The target is a putative transcriptional regulator from Alphaproteobacteria: MPGLELDLETFEQKATEVADILRALANERRLMILCKLVEWGEANVTSLVEAVGLSQSALSQHLAKMRDEGIVTTRRESQTIWYRIADPRIEQLFGLLYELYCKQAKTDKSA

The starting binder is an antibody Fv: VH: EVQLVQSGAEVKKPGASVKVSCKASGYTSTSDIVHWVRQAPGQGLEWIGGIIPVSGDTVYRRKFQGRVTMTADTSTSTVYMELSSLRSEDTAVYYCARLDLLTSDEVWGQGTLVTVSS VL: DVQVTQSPSSLSASVGDRVTITCRSSQSLSYDDDPIQLSWYLHKPGKAPQLLIYEASNRASGVPDRFSGSGSGTDFTLTISSLQPEDFATYYCMQSLKQPHTFGQGTKVEIK

In silico complex, binder last:
């Protein structure tokens, strides 16, 4: 045991947690939204509608559900509500995914 | 129980503007969106746009872009739709509808007849 | 724009009849396990539209169980199992997956 003392129950709990995170990310619409949130840091609904090509209601339903699940959070500034990724671990993971897949696509498009 | 009450019928001349109000009574959550839909005489239903009242975020159907403005006053639970540069083809009944984004419950206002005539 | 097309445009029926209305979308409305953004409405002159079915198959609150919705992808159906006098109206489907939201042209259900 290389410095770790995990019982089987703890190992299973961590595996379940990771699997749940991966299941939450396994949705094309959620991936598109999260990619923009990583790129921009935060965004309002109007900007996201334009960027991902969903209706306001369909996008807002995804955001409401992701907020309930703890994937995204909001802050209010004056009369504007800004969405951002809530979980630092998902932010780090999606930062890597953005570097590998989303950033390259943006660079190609801007040429 | 949420109910939506709209402002009364209006008669306007071409080139004028109209502002229709839509007031919610009862509970209004932060997870709602209000849509505006119209029906011209003898025609089907046409979506105009939507607003998220708590944030003021709006989206408009392209044909109305530049002529329509939707606003919300959360202190009075009221949403407004203003349509400018009116034409005779804007004669229609205008409806507001509130969608709860988490429950999918939907409530409609009674409609507001806007008549545009010379 | 995503077009939705209803069939038929009108029909005549008697009280007690089974009525079926179809709605076809120009693009698939089915993605992953997301709710299908297709709704059915009942509309009578002088009254507000009434939501009957949301997410293709879910009855709205207070809607009688003679109304049912089905379908996926591009093809959707509203069924009225036993037509009642209050059901003579115009019916619309609407897609809300993509901007702009689009309604079908309507199906008028008239008394025979």
């Amino acid at each position: 045991m290389p410095g770790l003392e995990l019982d089987l129950e703890t190992f299973e709990q961590k595996a379940t947690e990771v699997a749940d995170i991966l299941r939450a990310l396994a949705n094309e619409r959620r991936l598109m939204i999260l990619c923009k949130l990583v790129e921009w840091g935060e965004a309002n609904v109007t900007s996201l509608v334009e960027a991902v090509g969903l209706s306001q209601s369909a996008l807002s339903q995804h955001l409401a559900k992701m907020r309930d699940e703890g994937i995204v959070t909001t802050r209010r500034e004056s009369q504007t509500i800004w969405y951002r990724i809530a979980d630092p671990r998902i932010e780090q993971l999606f930062g890597l995914l953005y570097e590998l897949y989303c950033k390259q696509a943006k660079t190609d498009k801007s040429a | 129980e949420v109910q939506l009450v709209q402002s009364g019928a209006e008669v306007k001349k071409p080139g004028a503007s109209v502002k229709v109000s839509c007031k919610a009574s009862g509970y209004t959550s932060t997870s709602d969106i209000v849509h505006w839909v119209r029906q011209a005489p003898g025609q089907g239903l046409e979506w105009i746009g939507g607003i998220i009242p708590v944030s003021g975020d709006t989206v408009y159907r392209r044909k109305f872009q530049g002529r329509v403005t939707m606003t919300a006053d959360t202190s009075t639970s009221t949403v407004y739709m203003e349509l400018s540069s009116l034409r005779s083809e804007d004669t229609a009944v205008y409806y507001c509808a509130r969608l709860d984004l988490l429950t999918s419950d939907e409530v409609w206002g009674q409609g507001t007849l806007v008549t545009v005539s010379s | 724009d995503v077009q939705v097309t209803q069939s038929p445009s009108s029909l005549s029926a008697s009280v007690g009849d089974r009525v079926t209305i179809t709605c076809r979308s120009s693009q698939s409305l089915s993605y992953d396990d997301d709710p299908i953004q297709l709704s059915w409405y009942l509309h009578k002159p002088g009254k507000a539209p009434q939501l009957l079915i949301y997410e293709a198959s879910n009855r709205a609150s207070g809607v009688p169980d003679r109304f049912s919705g089905s379908g996926s992808g591009t093809d959707f159906t509203l069924t009225i199992s036993s037509l009642q006098p209050e059901d003579f109206a115009t019916y619309y489907c609407m897609q809300s997956l993509k901007q702009p939201h689009t309604f079908g042209q309507g199906t008028k259900v008239e008394i025979k």

The site centers on a target helix running through Gln56 to Lys65, together with the Gly53 to Ser55 loop that leads into it. VH also reaches Val45, Thr46 and the strand residues Arg76 and Ile81, while VL reaches Asn27, Glu28 and Arg29. Binder residues are marked VH or VL and numbered sequentially along each chain; unmarked residues belong to the target. The complexes are computer models, and the binding outcomes are predictions drawn from them, not measurements.

What does VH Ile52Thr do to predicted binding?

It weakens it greatly. In CDR-H2, VH Ile52 rests against Val45 and Gln56, and with threonine the antibody cannot be placed reliably. Threonine is smaller and more polar, so it probably fits this patch poorly. The starting design remains the parent sequence, the best so far and the basis for the next candidate.

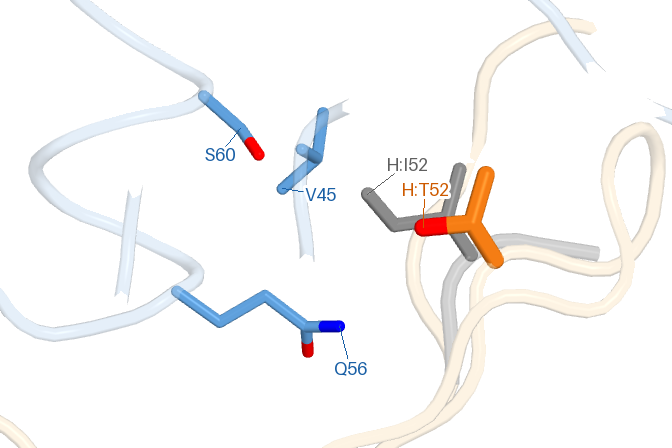
VH Ile52Thr overlaid on the parent pose, with the old side chain gray, the new one orange, and target Val45, Gln56 and Ser60 blue. Here and below, any dashes link polar atoms that lie close in one sampled model; the text goes by what most predictions agree on, which may be fewer bonds.

Is modeled binding preserved, improved or reduced following VL Pro35Asp?

Improved. This CDR-L1 proline only grazes Lys65, whereas aspartate hydrogen-bonds to Asn27, lies against Arg29 and bonds to it through its own backbone. An acidic group plausibly suits this basic neighbor. VL Glu55 also gains a salt bridge to Lys65, VH Val54 meets Ile81, and VH Leu99 meets Gln61. In exchange, VL Tyr31 leaves Arg29, and VL Asp32 and VL Asp34 lose hydrogen bonds to Glu28 and His62, respectively. The mutation joins the parent sequence.

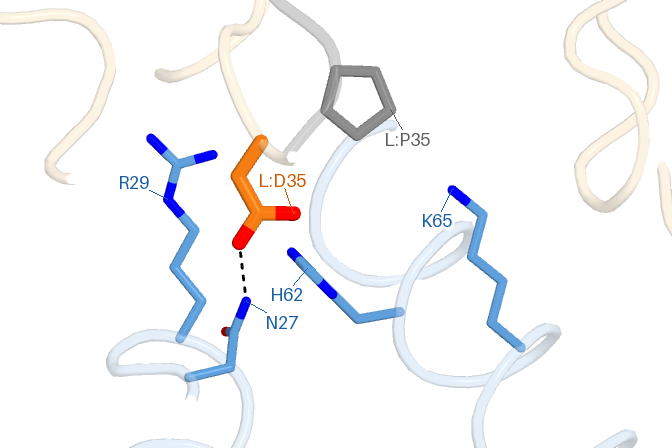
VL Pro35Asp with target Asn27, Arg29, His62 and Lys65.

Is predicted binding gained or reduced with VH Leu101Phe?

Sharply reduced. Both side chains at this CDR-H3 position touch Ser60, Gln61 and Ala64. Hydrogen bonds to Ser57 and Thr46 appear elsewhere, but VH Val54 and VH Ser55 lose Ile81, and VH Leu99 loses Gln61. The bulkier ring may reseat the antibody on the helix. Leucine stays.

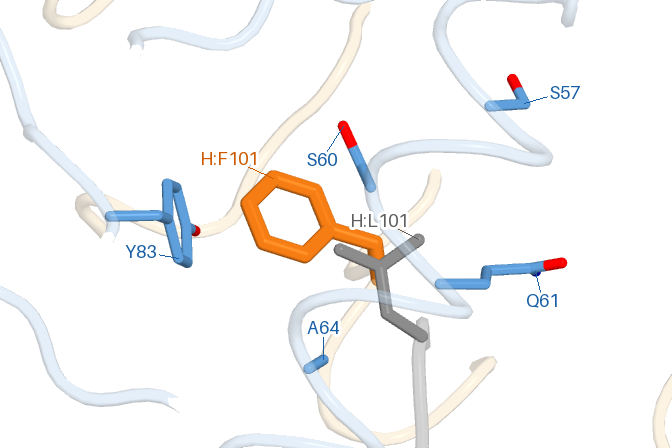
VH Leu101Phe with target Ser57, Ser60, Gln61 and Ala64.

What is VL Lys98Val expected to do to binding?

Likely nothing. The CDR-L3 lysine hydrogen-bonds to the Gly53 backbone, while valine merely brushes Gly53 and Ser55. That bond apparently contributes little. The parent sequence is unchanged.

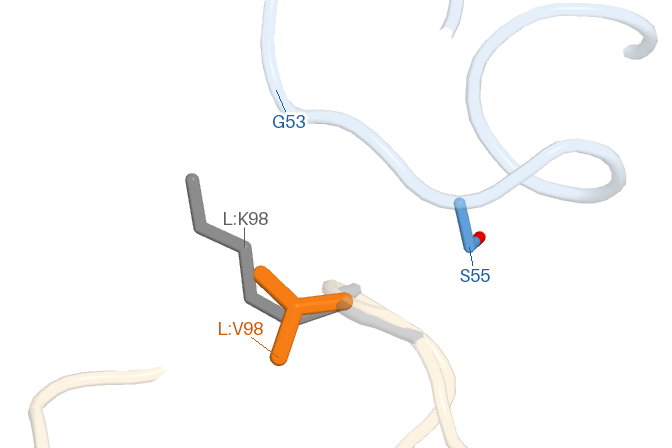
VL Lys98Val with target Gly53 and Ser55.

How does VH Ile33Leu stack up against the parent sequence on computed binding?

Roughly level. Either residue at this CDR-H1 position lies against Gln56 and Ser57, consistent with their similar size and nonpolar character. VL Tyr31 regains Arg29, while VL Glu55 loses its salt bridge. Isoleucine is kept.

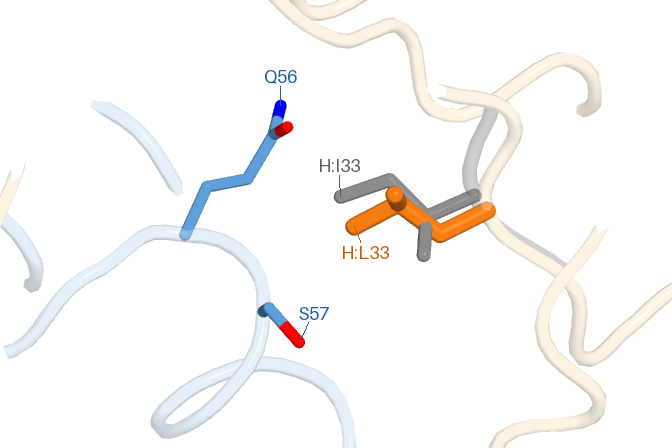
VH Ile33Leu with target Gln56 and Ser57.

Would VL Lys98Ala be predicted to give a better binder?

No, an equivalent one. Alanine gives up the Gly53 bond and scarcely reaches Ser55, and VL Asp35 loses its bond to Asn27. The lysine's length and charge again seem dispensable, but the mutation is not carried forward.

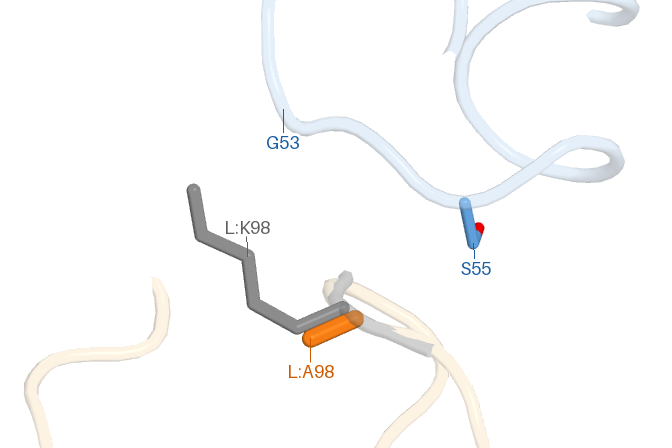
VL Lys98Ala with target Gly53 and Ser55.

What does VH Ser55Phe do to modeled binding?

It weakens it severely. The small CDR-H2 serine sits against Ile81, and with phenylalanine no convincing complex emerges. There may be too little room for a ring beside this strand. Serine is retained.

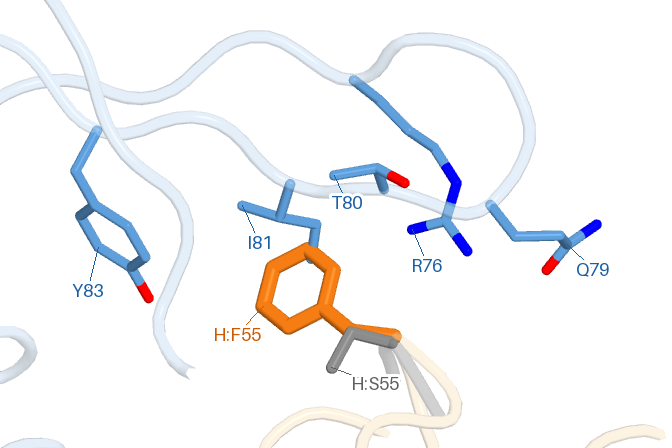
VH Ser55Phe overlaid on the parent pose, near target Arg76, Gln79 and Ile81.

Is predicted binding preserved, improved or reduced following VL Tyr31Lys?

Greatly reduced. The CDR-L1 tyrosine leans on Glu28, whereas the candidate has no dependable placement. Lysine could pair with glutamate, but it removes an aromatic surface and brings positive charge near Arg29, either of which might hurt. Tyrosine stays.

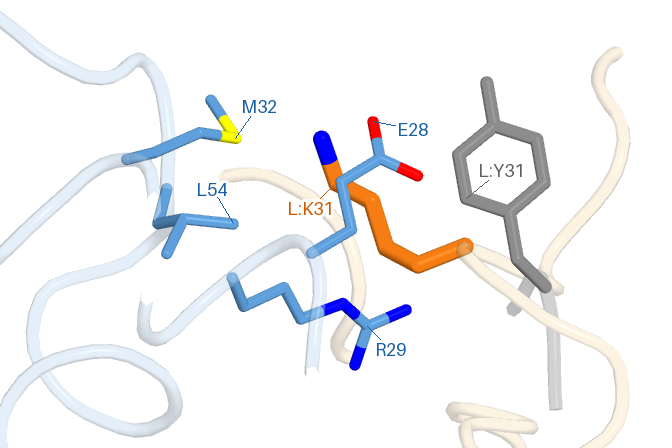
VL Tyr31Lys overlaid on the parent pose, near target Glu28 and Arg29.

Is computed binding gained or reduced with VH Asp57Lys?

Reduced, by a wide margin. The aspartate's backbone hydrogen-bonds to Gln56, and lysine leaves the bound arrangement uncertain. A backbone contact alone does not explain this, but added length or reversed charge may disturb CDR-H2. The candidate is set aside.

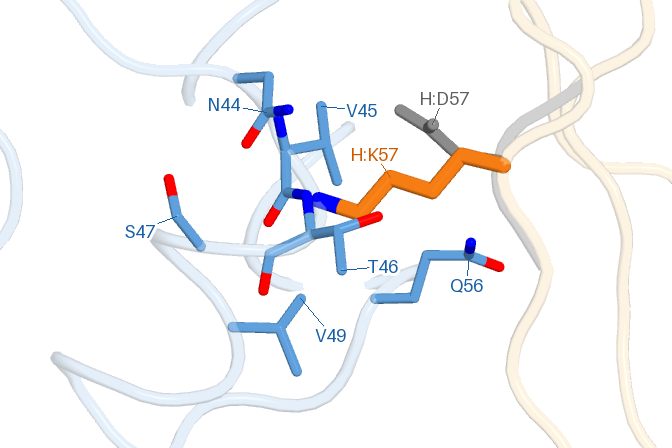
VH Asp57Lys overlaid on the parent pose, near target Val45, Thr46 and Gln56.

What is VL Lys98Asn expected to do to binding?

Likely diminish it greatly. No reliable complex is found. Valine and alanine both lose the Gly53 bond without notable cost, so the trouble seems specific to asparagine, and the contacts do not reveal why. Lysine is kept.

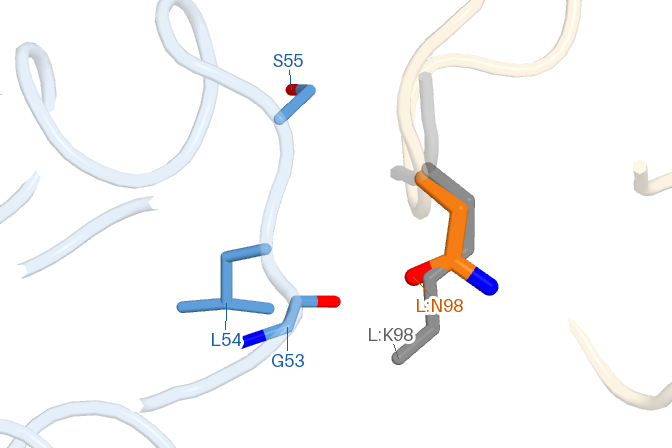
VL Lys98Asn overlaid on the parent pose, near target Gly53, Leu54 and Ser55.

How does VL Leu97Ile compare with the parent sequence on predicted binding?

It falls behind. This CDR-L3 residue keeps its backbone-to-backbone hydrogen bond with Ser55, but the side chain trades Arg29 for Leu54. Isoleucine branches closer to the backbone, which may fit less well here. Leucine remains.

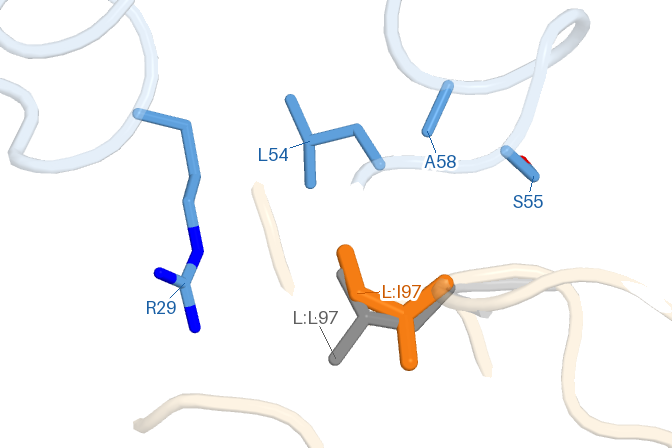
VL Leu97Ile with target Arg29, Leu54, Ser55 and Ala58.

Would VL Gln37Asp be expected to give a better binder?

No, a far worse one. Glutamine rests on Ala58, and the candidate cannot be positioned confidently. A shorter, charged side chain probably suits that nonpolar contact poorly, especially in an already acidic CDR-L1. The mutation is dropped.

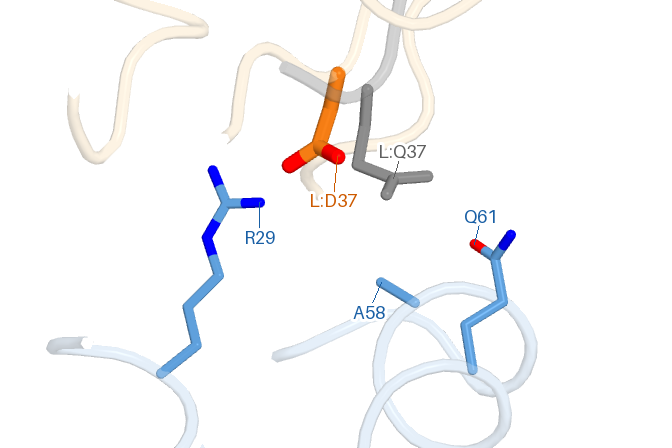
VL Gln37Asp overlaid on the parent pose, near target Arg29, Ala58 and Gln61.

What does VH Leu101Ser do to predicted binding?

It weakens it drastically. Leucine spans Ser60, Gln61 and Ala64, while serine yields no trustworthy model of the complex. A small polar side chain probably leaves this helix face uncovered. Since phenylalanine also fares badly, size and shape both appear to matter, and leucine stays.

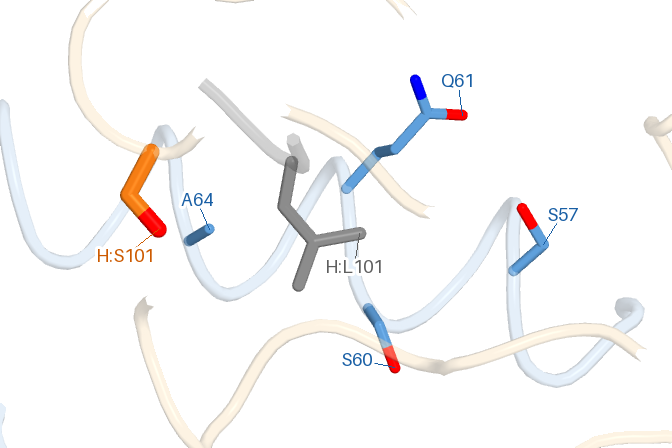
VH Leu101Ser overlaid on the parent pose, near target Ser57, Ser60, Gln61 and Ala64.

Is modeled binding preserved, improved or reduced following VL Gln37Tyr?

Improved. Tyrosine keeps the Ala58 contact and adds a hydrogen bond to His62, while VL Tyr31 regains Arg29. The ring plausibly covers the alanine while carrying its hydroxyl within reach of the histidine. This candidate becomes the parent sequence.

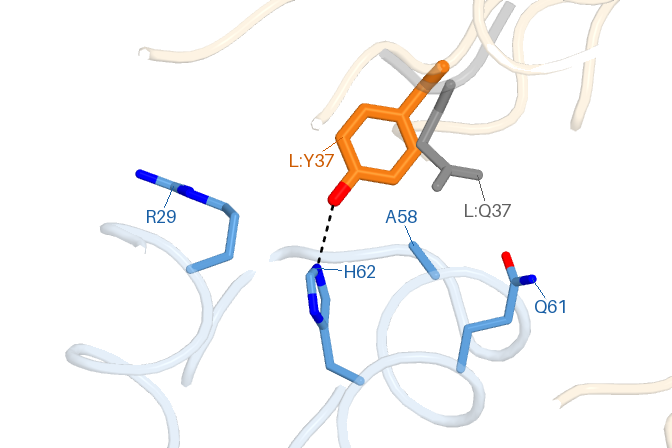
VL Gln37Tyr with target Arg29, Ala58, Gln61 and His62.

Is computed binding gained or reduced with VL Gln99Asp?

Gained. Both residues at this CDR-L3 position touch Ser55 and hydrogen-bond to the Gln56 backbone, so the contacts do not explain the difference. One possibility is that a negative charge suits the exposed backbone NH groups at the start of the target helix. The mutation is carried forward.

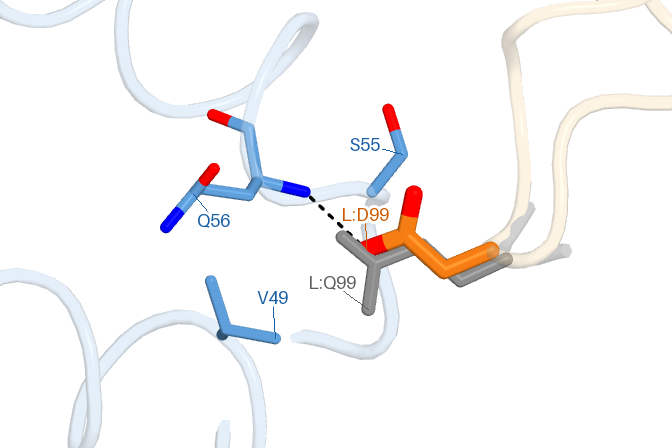
VL Gln99Asp with target Val49, Ser55 and Gln56.

What is VH Ile52Phe expected to do to binding?

Likely diminish it. Phenylalanine still touches Gln56 but exchanges Val45 for Ser60, and VH Ile33 loses its own contact with Gln56. The ring may be too bulky to settle where isoleucine does. The parent sequence is unchanged.

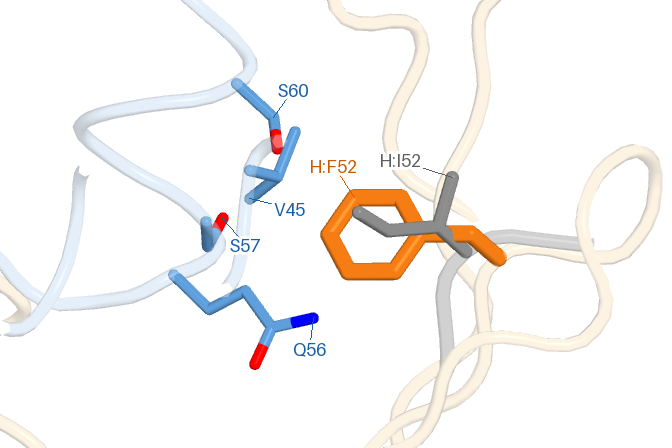
VH Ile52Phe with target Val45, Gln56, Ser57 and Ser60.

Which design comes out best overall?

The one combining VL Pro35Asp/Gln37Tyr/Gln99Asp, which has a confidently modeled interface and is predicted to bind far better than the start: VH: EVQLVQSGAEVKKPGASVKVSCKASGYTSTSDIVHWVRQAPGQGLEWIGGIIPVSGDTVYRRKFQGRVTMTADTSTSTVYMELSSLRSEDTAVYYCARLDLLTSDEVWGQGTLVTVSS VL: DVQVTQSPSSLSASVGDRVTITCRSSQSLSYDDDDIYLSWYLHKPGKAPQLLIYEASNRASGVPDRFSGSGSGTDFTLTISSLQPEDFATYYCMQSLKDPHTFGQGTKVEIK

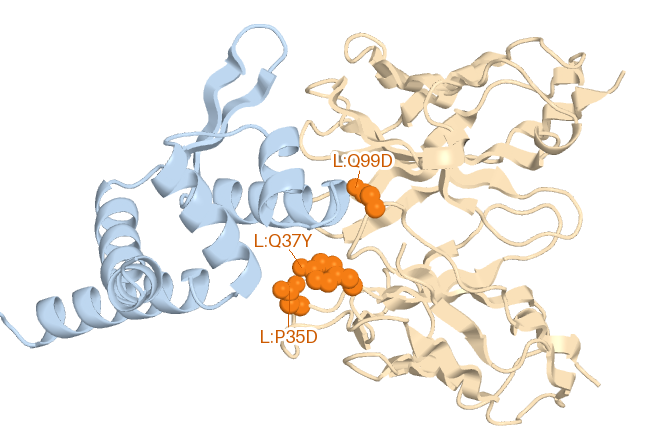
The whole final complex, with the target pale blue, the binder pale orange and the side chains that differ from the start as orange spheres.

What does this target want from a binder?

On the VH side, the predictions favor medium-sized aliphatic side chains along the target helix: VH Leu101 against Ser60, Gln61 and Ala64, VH Ile52 against Val45 and Gln56, and isoleucine or leucine at VH position 33. On the VL side, they favor acidic and aromatic residues. In the final model, VL Asp35 forms a salt bridge with Arg29, VL Asp99 bonds to the Gln56 backbone, VL Tyr37 links Ala58 and His62, and VL Tyr31 covers Glu28 and Arg29. The backbones of VL Ser96 and VL Leu97 hold the target's Ser55, with leucine preferred to isoleucine at VL position 97.

The predictions disfavor rings or small polar residues at VH positions 52 and 101, a ring at VH position 55, lysine at VH position 57 or VL position 31, and aspartate at VL position 37. VL position 98 accepts lysine, valine or alanine about equally, but not asparagine.